# Redesigning a minibinder for a cupin domain-containing protein

The target is a cupin domain-containing protein from a Planctomycetota bacterium.

Target sequence: MSSIDPQYQVLVRAPGDSGTSHALGPYRLEPLISRAEQGATTAWRVRIEAGVRTPVSYHARSEELYLVTSGGGRTWLNSVEHPLVPGVFLRLPPGTTHSFEAGPGGLEMLDIHAPGCWPDHDTFFVGGTIP

Starting binder: MEEIYYPEGQIKFMAEQYLENGGDEYLKKLEAEFKNLPLTPEQEEQVKKAVKKMAEEIKAELGLQ

The predicted pose of the binder on its target:
Amino acid sequence: MSSIDPQYQVLVRAPGDSGTSHALGPYRLEPLISRAEQGATTAWRVRIEAGVRTPVSYHARSEELYLVTSGGGRTWLNSVEHPLVPGVFLRLPPGTTHSFEAGPGGLEMLDIHAPGCWPDHDTFFVGGTIP
Amino acid sequence: MEEIYYPEGQIKFMAEQYLENGGDEYLKKLEAEFKNLPLTPEQEEQVKKAVKKMAEEIKAELGLQ
């Protein structure tokens, strides 16, 4: 194991450190682990603006974990609705379809995949048309 | 009928990766993702075209590169 490989380095990321956010439809995704730093997992700070509803998506291989950190709203997991408040924890097995709607205060969550996912890997949206 | 689709930000991410990772070599890596999706060969080609078109738009915006 090389001490200079980013995936084997201890990572501490303070709020706002990345300066990077990806727009994925209405999702705003801040990577907490960069692509170069990735080990076994990916982790994101996910923000959805107040009143916004996401499309439905799923991951075919990865388990996905969410912890609601701020705001609230609701989620549909395999089409079953659940309310969201800070502290709610969600574990989505592979294949779980999911969507969110942010409440009046917006919705922010910690989001982790194991194994890791990226917008170009094991991330699928449904209910639209191919470009 | 529900169909797989690629929102704008997903295509943009792929286009950025295309530019950073050898162009058509990157698209070959994307083909592995298509194997687990119900996409026709025509739809796969449409996605690849969208990625390349977005990549050209990004390059044009950075025109000084």
């Amino acid at each position: 194991m090389s001490s200079i490989d980013p995936q084997y380095q201890v990572l501490v990321r303070a709020p706002g450190d990345s300066g990077t956010s990806h727009a994925l439809g209405p999702y705003r995704l801040e990577p907490l682990i960069s692509r170069a730093e990735q080990g076994a997992t990916t982790a994101w700070r996910v923000r959805i603006e107040a009143g916004v509803r996401t499309p439905v998506s799923y991951h075919a291989r990865s388990e996905e974990l969410y912890l609601v950190t701020s705001g609230g709203g609701r989620t549909w997991l395999n089409s079953v609705e659940h309310p969201l408040v800070p502290g709610v924890f969600l574990r989505l097995p592979p294949g779980t379809t999911h969507s969110f709607e942010a409440g009046p205060g917006g919705l922010e969550m910690l989001d982790i995949h194991a194994p890791g996912c990226w917008p170009d890997h094991d991330t699928f949206f449904v209910g639209g048309t191919i470009p | 009928m529900e169909e797989i689709y690629y929102p704008e930000g997903q295509i943009k991410f792929m286009a950025e990766q295309y530019l950073e990772n050898g162009g058509d070599e990157y698209l070959k890596k994307l083909e592995a993702e298509f194997k687990n999706l119900p996409l026709t060969p025509e739809q796969e080609e449409q996605v690849k075209k969208a990625v390349k078109k977005m990549a050209e738009e990004i390059k044009a915006e950075l025109g000084l590169q």

Every structure and binding outcome here is a computed prediction, not a measurement.

## P7F, Q10V and I11F

Is this variant expected to bind less well than the starting design?

Result: No, comparable binding is predicted.

In the binder's opening loop, F7 keeps proline's contact with target F125 and also reaches L24, G25 and P55. In helix 1, F11 adds target I130 to its contact with P131, while V10 cannot make glutamine's hydrogen bonds to the target backbone at P119 and T123. The pose shifts, and extra nonpolar contact may offset the lost bonds. The starting design remains the incumbent.

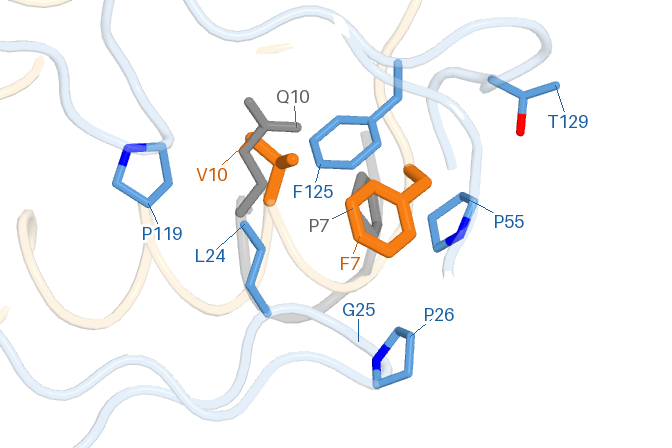
Q10V and P7F near target L24, G25, P55 and F125, with old side chains gray, new ones orange and target residues blue. Only one of the repeated predictions is pictured each time, with dashes for its possible hydrogen bonds; the text goes by what most predictions agree on, which may be fewer bonds.

## Y6R, F13Y and M14L

Do these replacements leave predicted affinity intact?

Result: No, it drops.

In the incumbent, binder Y6 lies against target I130 and P131, F13 against H22, W118, P119 and D120, and M14 against D120. The variant has no reliable pose. A new charge at 6 or hydroxyl at 13 could disturb nonpolar packing, but neither is tested alone.

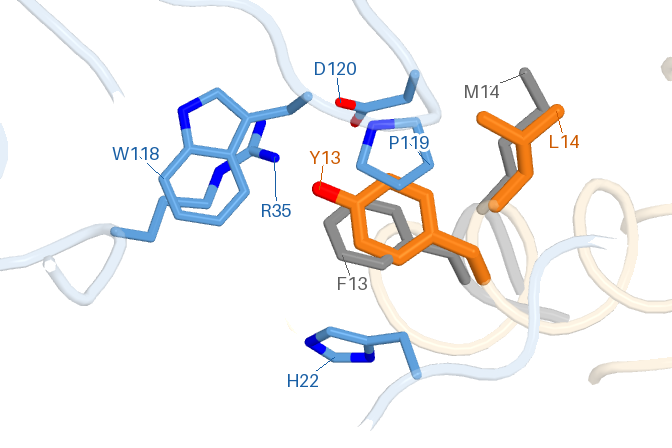
F13Y and M14L overlaid on the earlier pose, near target H22, W118, P119 and D120.

## E33N

Does E33N hurt or help predicted binding?

Result: It hurts, according to the prediction.

From helix 2, binder E33 hydrogen-bonds to target H121 and the backbone of D122. Asparagine is shorter and uncharged, so it plausibly cannot bridge that gap. The model no longer places the binder with confidence.

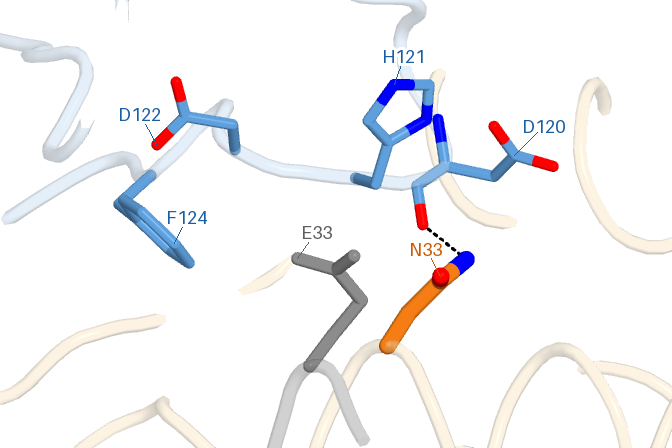
E33N beside target H121, D122 and F124.

## F13P

After F13P, is the binder predicted to hold the target more or less avidly?

Result: Less avidly, the model suggests.

Proline removes the aromatic ring that meets target H22, W118 and P119. It also lacks the backbone NH that a helix relies on, so both packing and helix 1 may suffer. No dependable pose emerges.

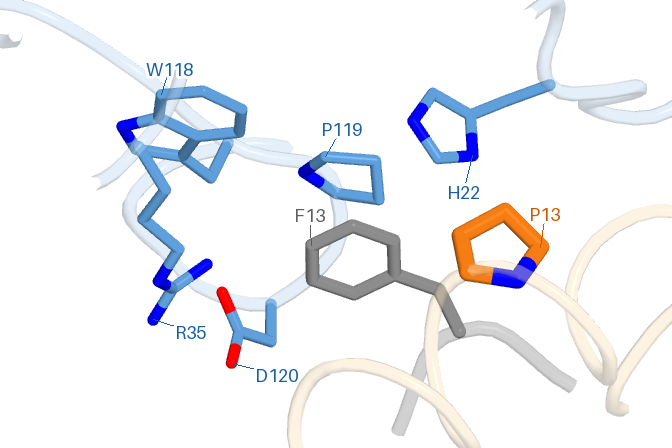
F13P superimposed on the earlier pose, facing target H22, W118 and P119.

## F13R

True or false: F13R is expected to cost the binder some binding?

Result: True, a loss is predicted.

Arginine suits a helix and could in principle pair with target D120, yet the binder's placement is again uncertain. Together with F13P, this suggests that the patch around target W118 and P119 prefers a flat, nonpolar ring.

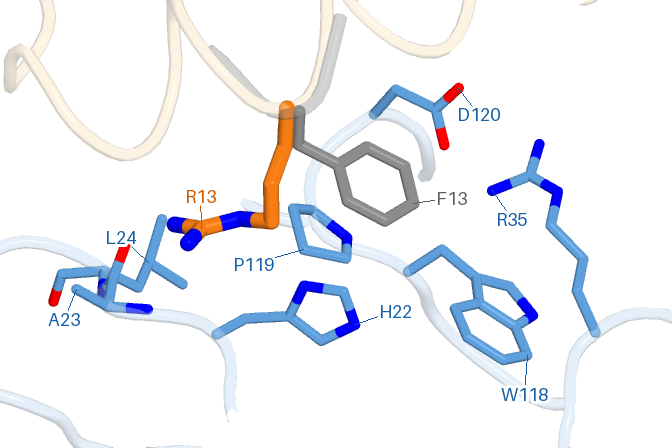
F13R overlaid on the earlier pose, near target W118, P119, D120 and R35.

## Q17M

Is weaker binding predicted with Q17M?

Result: No, better binding is expected.

Position 17 in binder helix 1 touches target R35 before and after. Methionine may suit the hydrocarbon stretch of that arginine better than a polar amide does, though the contacts show no clear cause. Elsewhere, binder Y5 takes over target I130 from Y6, and E3 loses its backbone hydrogen bond to target G127. This variant becomes the incumbent.

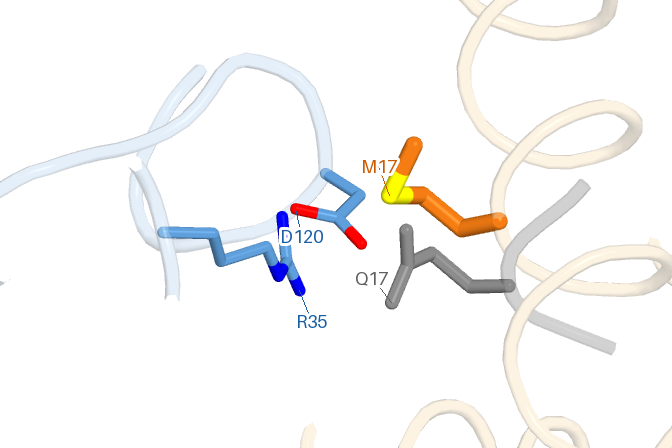
Q17M next to target R35 and D120.

## F34Y

Is computed affinity preserved with F34Y?

Result: No, predicted affinity falls sharply.

Binder F34, in helix 2, has no consistent contact with the target. Adding just a hydroxyl leaves the complex without a trustworthy pose, and the contacts do not explain why. The Q17M design stays.

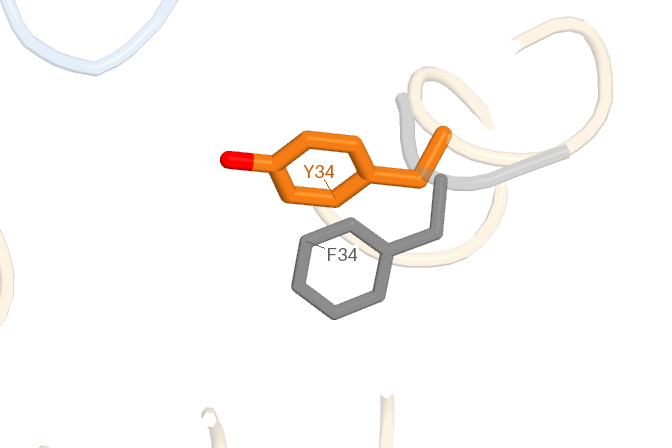
F34Y laid onto the earlier pose, with no target residue close enough to draw.

## Y6F, M14F and F34Y

Do these replacements help or hurt?

Result: They are predicted to help.

Binder Y34 now hydrogen-bonds to the target backbone at P119 and T123 and rests against D120 and F124. F14 keeps methionine's contact with target D120, while F6 only grazes target P131, where tyrosine packed.

F34Y alone was strongly unfavorable, so its effect evidently depends on its companions. Perhaps they let the hydroxyl reach its backbone partners. All three replacements enter the incumbent.

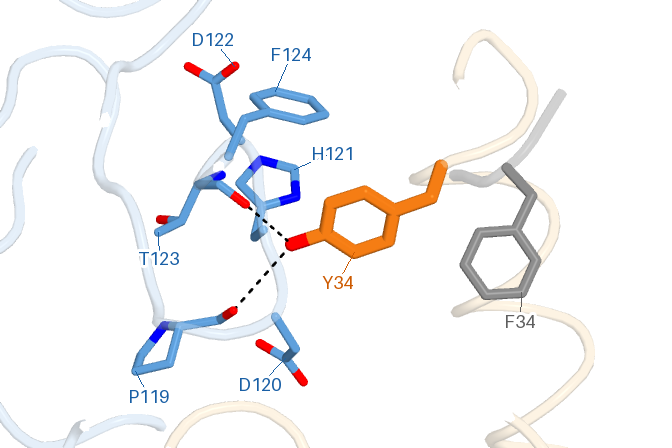
F34Y beside target P119, D120, T123 and F124.

## F14R and Y26H

Does this pair make predicted binding more or less avid?

Result: Apparently neither; modelled binding looks about the same.

Binder R14 adds a hydrogen bond to the backbone of target D120, and H26, in helix 2, preserves tyrosine's bond to that aspartate. Meanwhile binder Q10 loses its bond to target P119, and E33 lets go of target H121. The gains and losses may cancel, and the incumbent stands.

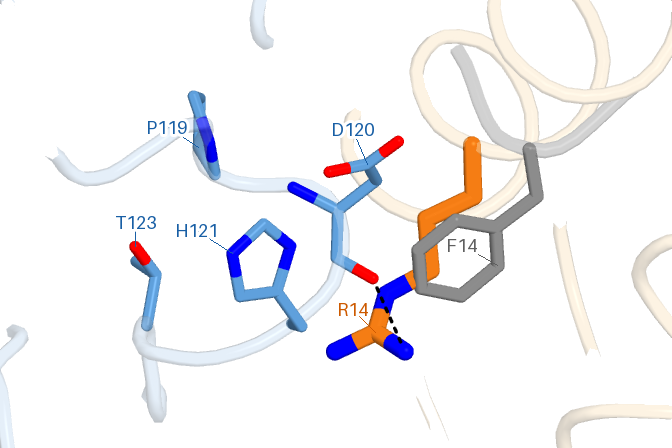
F14R near target P119, D120 and H121.

## E2N, P7V and P38V

True or false: these loop replacements are predicted to cost some binding?

Result: True, binding is expected to weaken.

Binder positions 2 and 38 make no lasting target contact in either form. V7 keeps proline's contact with target F125 and adds L24 and G25, so lost packing is not the explanation. Removing prolines may loosen the loops. The variant is set aside.

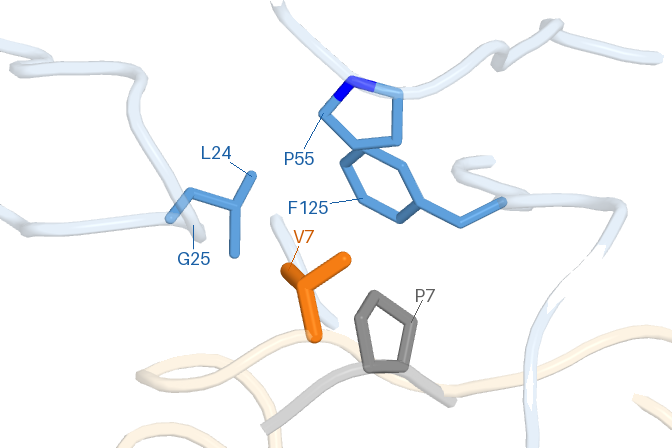
P7V near target L24, G25, P55 and F125.

## Y5F, Y26A and V47F

Is this variant expected to bind less well than the incumbent?

Result: Yes, much weaker binding is predicted.

Binder Y5, which touches target I130, loses its hydroxyl. Alanine at 26 cannot hydrogen-bond to target D120, and V47 in helix 3, which only brushes I130, becomes much bulkier. A missing polar anchor or crowding could be responsible, but without a reliable pose the causes cannot be separated.

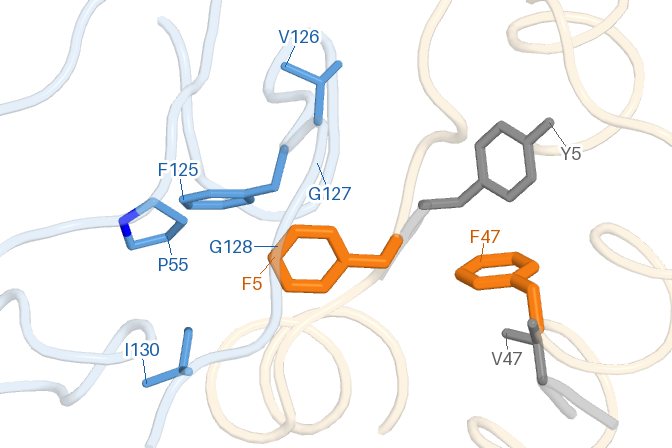
Y5F and V47F with target P55, F125, V126 and I130.

## E3S, I4N and F13S

Does predicted affinity survive these replacements?

Result: No, computed affinity drops steeply.

Binder E3 and I4 only skim the target stretch from F125 to G128, whereas F13 sits against target H22, P119 and D120. The model finds no convincing pose. Trading that ring for a small polar serine is the likeliest cause, given the other results at 13, although it is not isolated here.

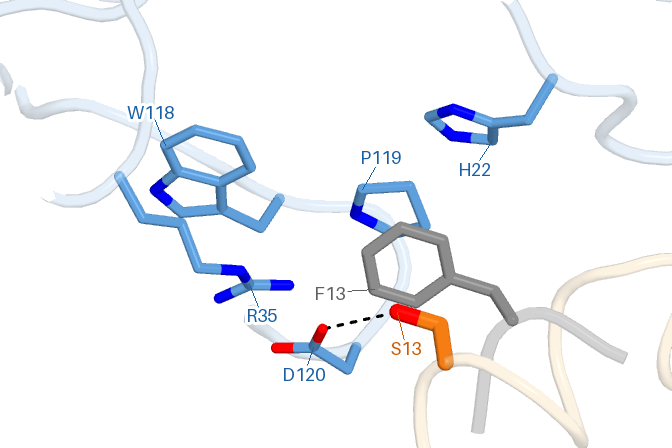
F13S facing target H22, W118, P119 and D120.

## E2D, Q10S and L37Q

Do these changes hurt or help modelled binding?

Result: They hurt badly in the prediction.

Binder E2 has no regular target partner. Serine at 10 is probably too short to copy glutamine, which lies against target L24 and F125 while bonding to the P119 and T123 backbone. L37Q puts a polar amide where leucine met the ring of target F124. Either could matter, and the pose becomes uncertain.

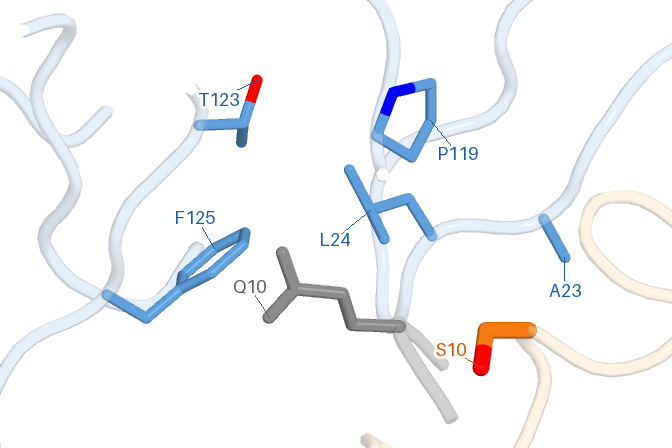
Q10S overlaid on the earlier pose, near target L24, P119, T123 and F125.

## P7V

With P7V alone, is predicted binding more or less avid?

Result: Far less avid, the model suggests.

Binder V7 again touches target L24, G25 and F125, but binder Y26 loses its hydrogen bond to target D120, and E33 loses target H121. Proline's rigidity may help position the binder, a role that valine's added contacts apparently cannot fill. The incumbent keeps P7.

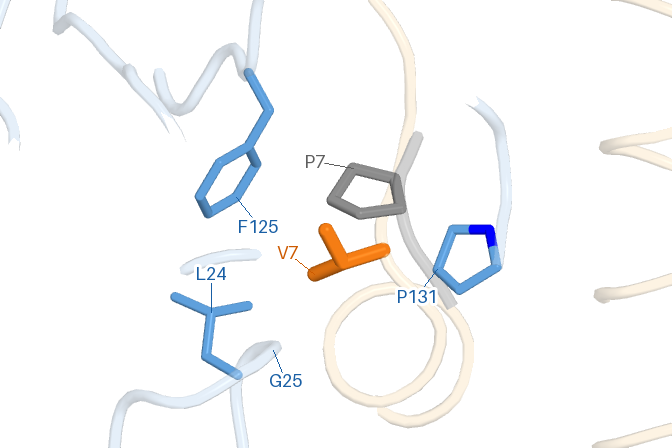
P7V beside target L24, G25 and F125.

## E3Q and M17V

True or false: this pair is expected to cost the binder some binding?

Result: False, it is predicted to gain.

Where binder E3 scarcely reached the target, Q3 forms a backbone-to-backbone hydrogen bond with G127, so its side chain probably acts indirectly. The shorter V17 contacts target D120 instead of R35. Binder Y5 gains target P55, F13 regains target W118, and Y26 switches its bond to the backbone of target D120.

Hydrogen bonds from binder E33 to target H121 and from Y34 to target P119 disappear, so neither seems essential. Both replacements join the incumbent, with the credit undivided.

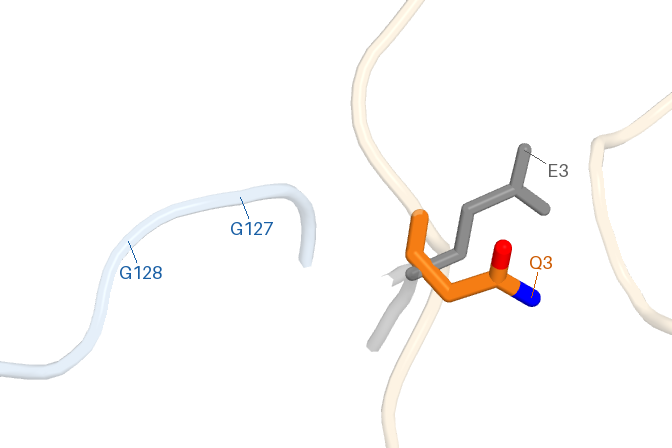
E3Q alongside target G127 and G128.

## P7V and L30A

Is weaker binding predicted for this variant?

Result: Yes, far weaker binding is predicted.

Binder P7 now rests on target L24 and F125, while L30 in helix 2 makes only glancing contact with target D120. No credible pose remains. P7V was already damaging alone, so the effect of shrinking L30 is unclear.

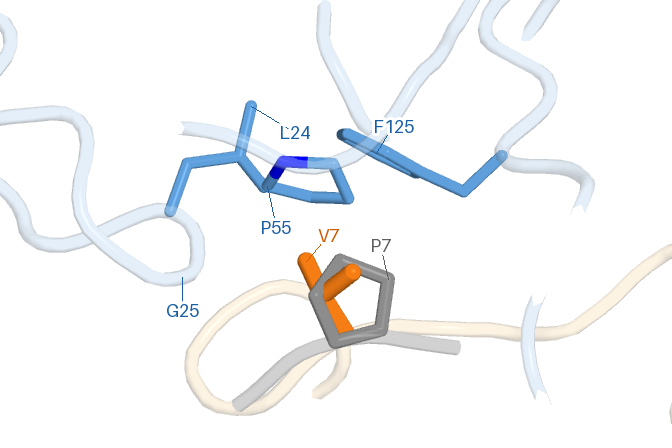
P7V near target L24, G25, P55 and F125.

## E2N, P7V and I58V

Do these replacements leave computed affinity intact?

Result: No, predicted affinity falls a long way.

Binder N2 sits more closely against target V126 and G127 than glutamate did, V7 retains target L24 and F125, and position 58 in helix 3 still lacks a steady partner. However, binder Y5 loses target P55, and E33 loses target H121 and D122. P7V is again the main suspect, and the incumbent stays.

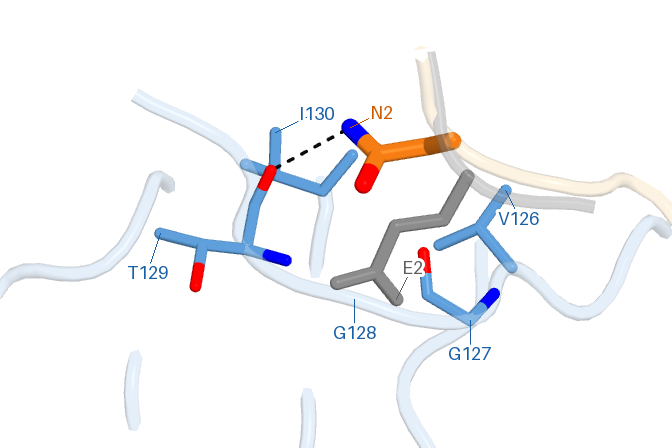
E2N near target V126, G127 and G128.

## What this target wants

The best design is the E3Q and M17V variant. Relative to the start it carries E3Q, Y6F, M14F, Q17V and F34Y, and it is predicted to bind far better, with a confidently modelled interface.

Final binder: MEQIYFPEGQIKFFAEVYLENGGDEYLKKLEAEYKNLPLTPEQEEQVKKAVKKMAEEIKAELGLQ

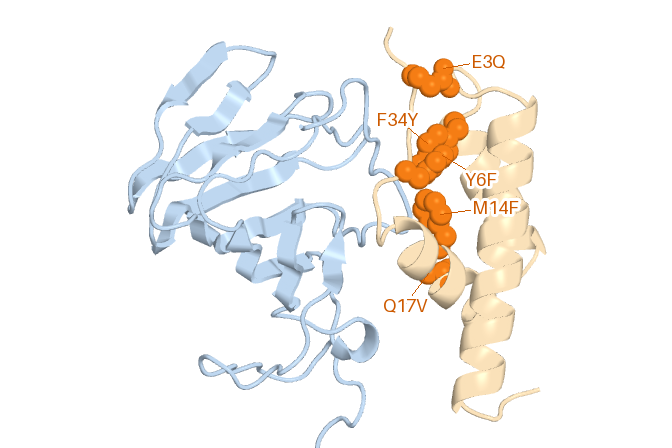
The final complex, target pale blue and binder pale orange, with side chains that differ from the start as orange spheres.

The predictions favor an opening loop that pairs backbone to backbone with the target: binder Q3 with G127, Y5 with F125 and E8 with G25. They also favor proline at 7, against target L24 and F125. Every variant with valine there fares worse, while phenylalanine breaks even in the company of other replacements.

In binder helix 1, the favored residues are phenylalanine at 13, against target H22, W118 and P119, and glutamine at 10, long enough to reach the target backbone at P119 and T123. Nonpolar side chains at 14 and 17 sit well against target D120, although 14 also tolerates arginine alongside Y26H.

Further along, the models favor a hydrogen-bonding residue at binder position 26 for target D120, glutamate at 33 for target H121 and D122, and Y34 and L37 against target F124. Tyrosine at 34 is supported only together with F6 and F14.

The clearest things to avoid, because each lowers predicted binding by itself, are valine at 7, proline or arginine at 13, asparagine at 33, and F34Y without its companions.